The target was riboflavin kinase from Rikenellaceae, the enzyme that phosphorylates riboflavin to make FMN. The site spanned several of its strands and the loops and helices beside them.

Target sequence: MVVEGTVTEGRRLGRELGFPTANIPVPDDFPAEDGVYEAWAETDDGARYRAMSNLGRNPSVGTTERRLETHLFGFDGTLYGRVLRVELGCRIRGERVFASLGELRAQIERDKRTILNLR

The starting design, a 94-residue minibinder: SIGAVYAYYYLSLMSDESVDLADRLIEAVRAADPGVTSVTVTDKDGKVHTARVSRSGDTAYVVIYVKGWRVSLYLKDGGLIVDNIEEVDEAEER

The two are predicted to dock like this:
């Protein structure tokens, strides 16, 4: 299952950290459950990266807008304004609301280990 | 607003102490009276760290400054949603 689009959010102004984050709008009826996925991402220069994607909704922009938020492992650069092609693999979990940053970080570290062990 | 995947990278760059200090500030915001607009914690070296709070309805928008990091987030219903995490010059921490 593939999502392709121009990266329109997640930009870093000023000092870049070199860690690519990408938001791509997704139709409400996109045929996948919300959640965290293993993924592969291809940048518009043809390079491919192992990735982690979250398919979900951002409550602060409204209840109907779905987004695919993708992090490319090992990419060092910027993605804003570039075309990104994301191939979704297995859904590794549903979305979860966290009460603390420590809990959020711990879960995402587990997700990364899960994805890297699948490939 | 950034999701859990975006927050992971920036949180992985923060030290364990910085994440703990940020979480202590979050707890302080949750415990504060509704009119409070800032809270502080003091780290083991005596340095003071601050979060600024603005409220709209049942949501608190919180900006946290710890050890060269600026973390912004929304608090609602006992959960949090990260808005942004960025590295900042220490002068901007004020």

All structures and binding outcomes here were predicted by computer, and none was measured. Each trial made one or more swaps in the reference, meaning the best design so far, and was compared with it.

Trial 1 combined Y8H, Y10F, D16P and L80P. Binder Y8 had rested against target I108 and E109, Y10 had grazed target L17 and F19, and D16 had formed a salt bridge with target R105. Binder L80 had lain along target A99 to L101 and shared a backbone hydrogen bond with F98. On this prediction, the four swaps would make binding weaker. H8 gained a hydrogen bond to target E109 and F10 met target L13 and L17, but the salt bridge and backbone bond disappeared. Proline has no backbone NH to donate, making L80P a plausible culprit, though it was never tested alone.

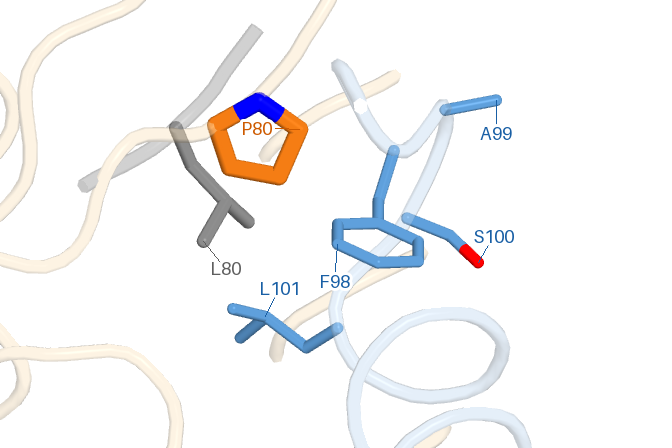
L80P beside target F98, A99, S100 and L101, with the old side chain gray, the new one orange and target residues blue. Dashes in these pictures mark polar contacts in a single prediction; the text goes by what most predictions agree on, which may be fewer bonds.

Trial 2 made Y8W alone, replacing the tyrosine in the binder's first helix that lay against target I108 and E109. The binder bearing Y8W was predicted to engage the target more tightly than the reference did, and took its place. W8 reached target M52, H71, R105, I108 and K112 and hydrogen-bonded to E109. The larger ring probably helped by bridging the target's strands and helix while offering an NH to the carboxylate.

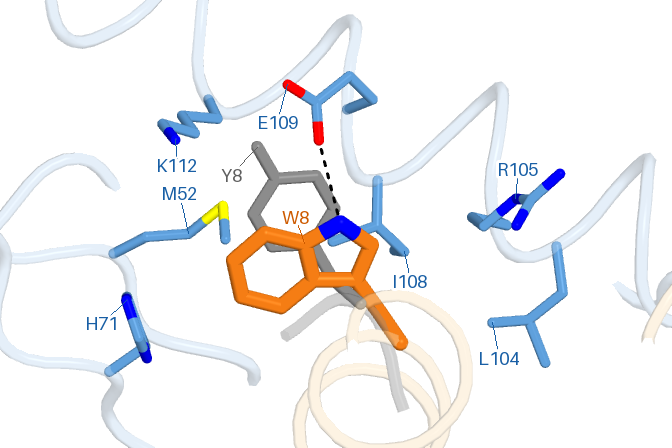
Y8W among target M52, H71, R105, I108, E109 and K112.

Trial 3 made A4L, where the alanine's backbone had hydrogen-bonded to target E69. This variant's predicted binding was on par with that of the reference. L4 kept the bond and added contacts with target N54, F98, L104 and I108. There seemed to be room for leucine, but the extra contacts brought no evident benefit, and A4 stayed.

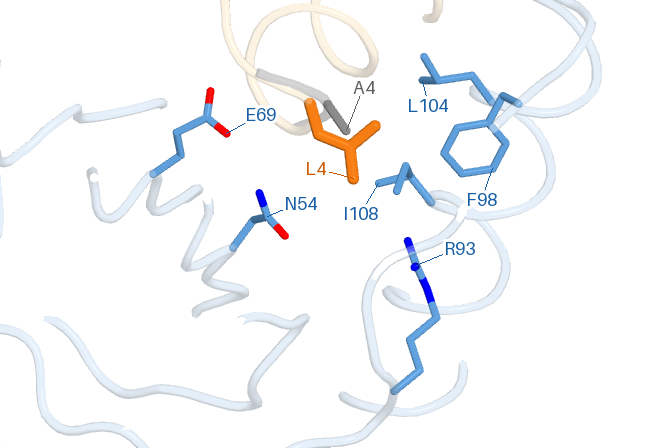
A4L near target N54, E69, F98, L104 and I108.

Trial 4 made Y10M, replacing a ring that leaned on target F19. In the model, the swap left the strength of the interaction alone. M10 touched target L17 instead, so one hydrophobic contact may simply have stood in for another.

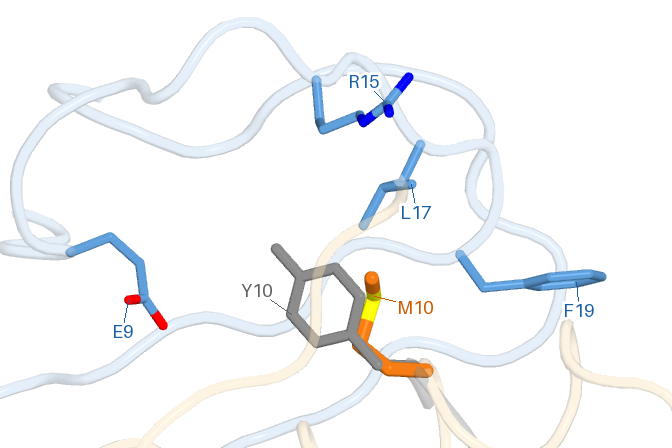
Y10M near target E9, R15, L17 and F19.

Trial 5 combined A4E, Y9M, R30M and G79L. Binder A4 had bonded to target E69, Y9 had contacted target F19, P20 and H71, R30 had hydrogen-bonded to the backbone of target A99, and G79 had skimmed target V97 to A99. The variant showed poorer predicted binding. E4 formed a salt bridge with target R93 but sat near the like-charged E95. M9 touched target F19 and T21, M30 lost the hydrogen bond, and L79 met target V97 and A99. Charge repulsion or the lost bond could have contributed, but the swaps could not be separated.

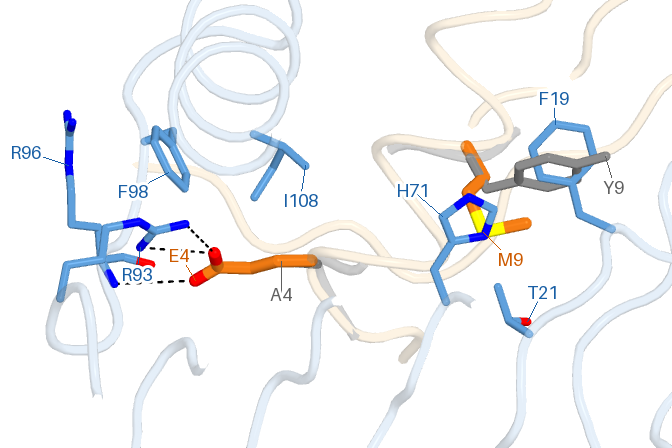
A4E and Y9M with target F19, T21, H71, R93, R96 and F98.

Trial 6 made Y9Q, again replacing the tyrosine against target F19, P20 and H71. On this prediction, Y9Q would make binding no different. Q9 still touched target F19 and P20 and now hydrogen-bonded to H71, suggesting that this position did not require an aromatic ring.

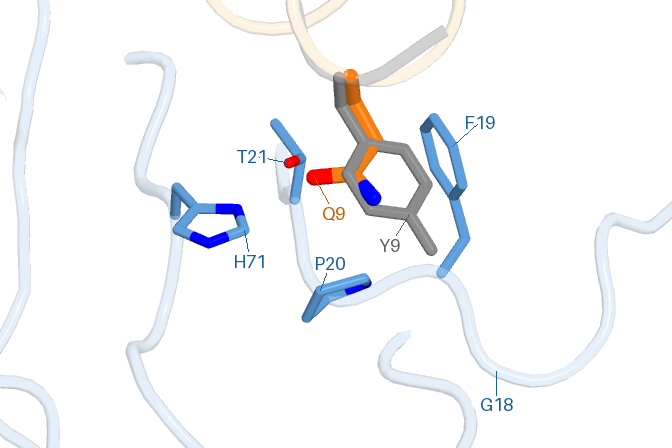
Y9Q beside target F19, P20, T21 and H71.

Trial 7 made A7L, at an alanine nestled against target L104. The binder bearing A7L was expected to engage the target less tightly than the reference did. L7 found no lasting target contact, and neighboring binder Y6 lost its hydrogen bonds to the backbone of target T21 and N23. Leucine was probably too large for the space and shifted the helix.

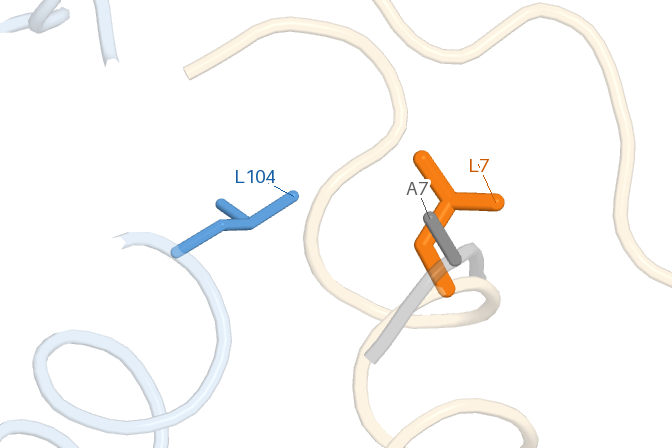
A7L beside target L104.

Trial 8 combined A4L, Y10M, D16P and D20E. Binder A4 had bonded to target E69, Y10 had touched target F19, and D16 had paired with target R105, while D20 had no consistent partner on the target. Computed binding was on par with that of the reference. L4 met target F98, L104 and I108, M10 met target L13, P16 gave up the salt bridge, and E20 stayed out of contact. The salt bridge therefore looked dispensable, although gains and losses might have canceled.

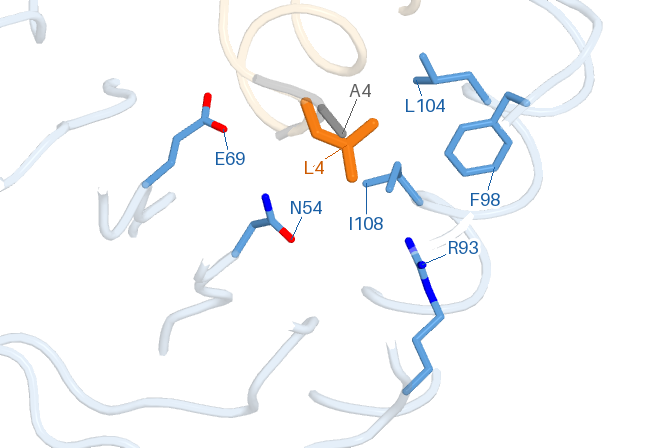
A4L with target N54, E69, R93, F98, L104 and I108.

Trial 9 made V19I in the binder's second helix, where valine sat against target L101 and R105. The swap was predicted to leave the interaction much as it was. I19 touched the same residues, so its extra carbon apparently found little more to bury.

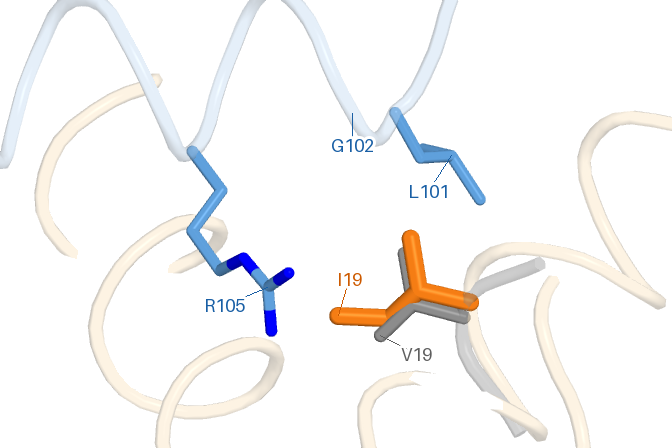
V19I beside target L101, G102 and R105.

Trial 10 made S15D, in the loop between the binder's helices, where serine only brushed target R105. The S15D variant showed essentially unchanged binding in the model. D15 also merely brushed that arginine and formed no salt bridge. An opposite charge nearby probably counted for little without the geometry to pair.

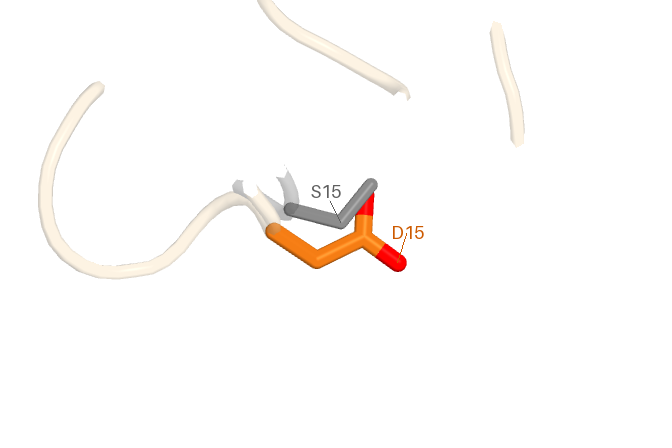
S15D, with no target residue close enough to be drawn.

Trial 11 made D16E, lengthening the acid that paired with target R105. On this prediction, D16E would make binding no different. Binder E16 kept only a glancing contact with the arginine. As in trial 8, the salt bridge seemed to contribute little, perhaps because water competes well for such charges. The reference still carried only Y8W.

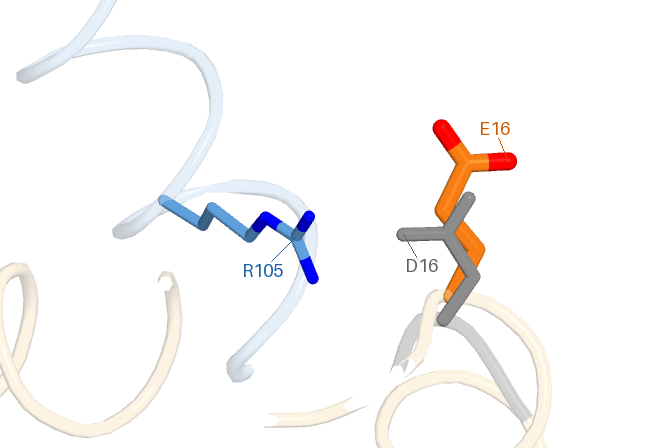
D16E beside target R105.

Trial 12 made V5L in the first helix, where valine had touched target E69 and bonded to it through the backbone. The binder bearing V5L was predicted to engage the target more tightly than the reference did, and the swap was carried forward. L5 kept those contacts and extended to target M52, S53, N54 and I108. The longer side chain likely filled space over the target's strands that valine had left open.

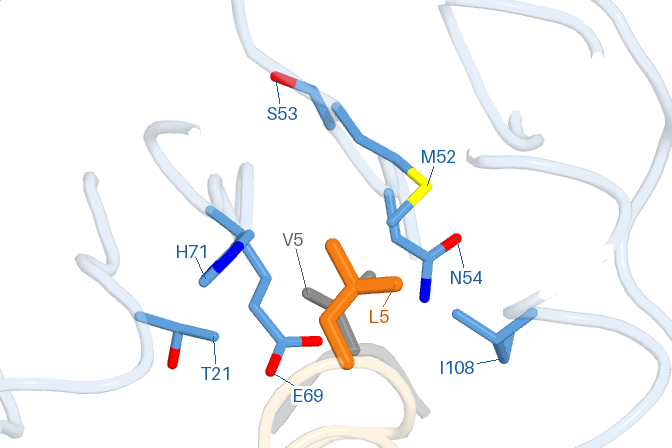
V5L among target M52, S53, N54, E69 and I108.

Trial 13 made L11E, replacing a leucine that lay against target L101 and R105 and made a backbone hydrogen bond to the latter. This variant's computed binding was weaker than that of the reference. E11 touched both residues and formed a salt bridge with target R105, but the backbone bond went, as did the contacts of binder A7 with target L104 and binder W8 with target K112. The ion pair probably failed to repay the cost of putting a charge against a hydrophobic patch.

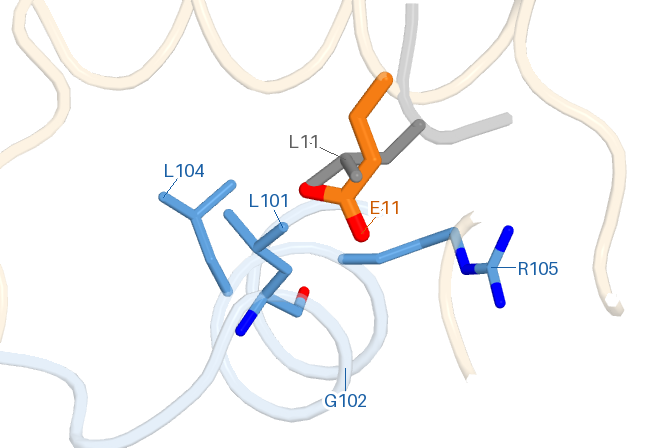
L11E beside target L101, G102, L104 and R105.

Trial 14 made A7I, at the alanine resting on target L104. In the model, A7I greatly weakened the interaction. I7 scarcely reached that leucine, binder L5 lost target I108, and binder S1 lost its bond to target N58. Together with A7L, this suggested that bulk here kept the helix from seating, with isoleucine's branch near the backbone perhaps especially awkward.

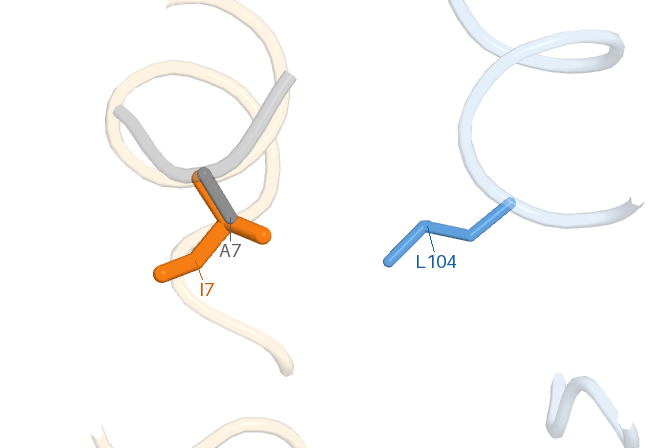
A7I beside target L104.

Trial 15 combined L5F, Y6E, H49L and E87D. Binder L5 had contacted target M52, S53, N54, E69 and I108, and Y6 had touched target R11 and P20 and bonded through its backbone to E69. Binder H49 and E87, both in strands, had no regular target contact. The variant showed better predicted binding and became the reference. F5 kept leucine's contacts and added target V36. E6 lost target R11 and sat near the like-charged E69, D87 lay near another acid, target E16, and L49 remained uninvolved. Fuller packing by F5 was a plausible explanation, but no variant isolated it.

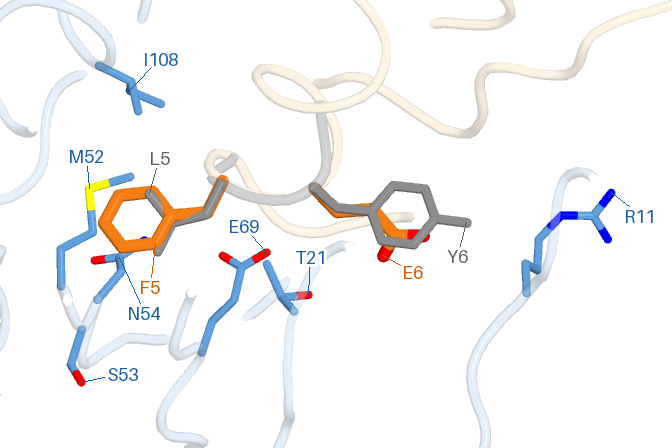
L5F and Y6E with target R11, T21, M52, S53, N54, E69 and I108.

Trial 16 made W8Y, at the tryptophan that contacted target M52, H71, R105, I108 and K112 and hydrogen-bonded to E109. On this prediction, W8Y would make binding weaker, so W8 stayed. Y8 still bonded to target E109 but no longer reached M52, H71 or K112. That pointed to the reach of the larger ring, more than the hydrogen bond, as tryptophan's advantage.

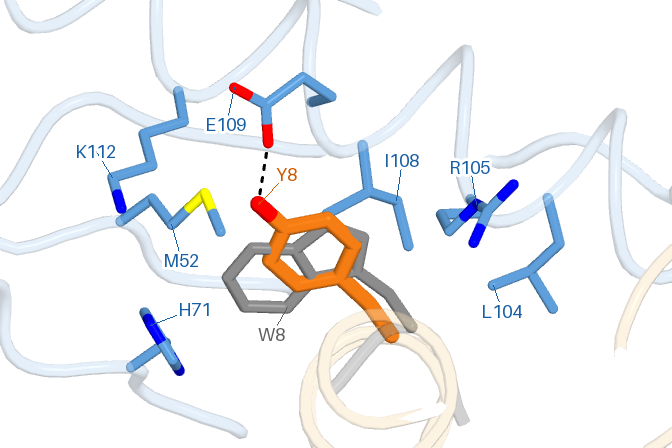
W8Y among target M52, H71, R105, I108, E109 and K112.

The best design overall came from trial 15. It differed from the start by V5F, Y6E, Y8W, H49L and E87D, and its predicted binding was far better.

Its sequence: SIGAFEAWYYLSLMSDESVDLADRLIEAVRAADPGVTSVTVTDKDGKVLTARVSRSGDTAYVVIYVKGWRVSLYLKDGGLIVDNIEDVDEAEER

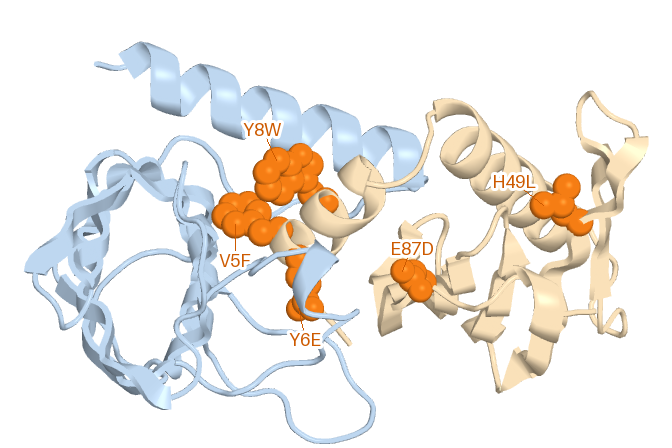
The whole final complex, with the target pale blue, the binder pale orange and the side chains that differ from the start as orange spheres.

The predictions favored a binder whose first helix set two large hydrophobic side chains against target M52 and I108: tryptophan at position 8, and at position 5 leucine or, as in the best combination, phenylalanine. Between them, position 7 did best as a small alanine against target L104, while position 11 preferred leucine to glutamate. Binder V19, D23, I26, L73 and L80 gathered around target L101, with D23, R30 and L80 hydrogen-bonding to the nearby target backbone, although most of these were never varied alone. Binder positions 4, 9, 10, 15, 16 and 19 tolerated the single swaps tried without gaining from them. The predictions argued against bulk at position 7, a negative charge at 11, a smaller ring at 8 and, less certainly, a proline at 80.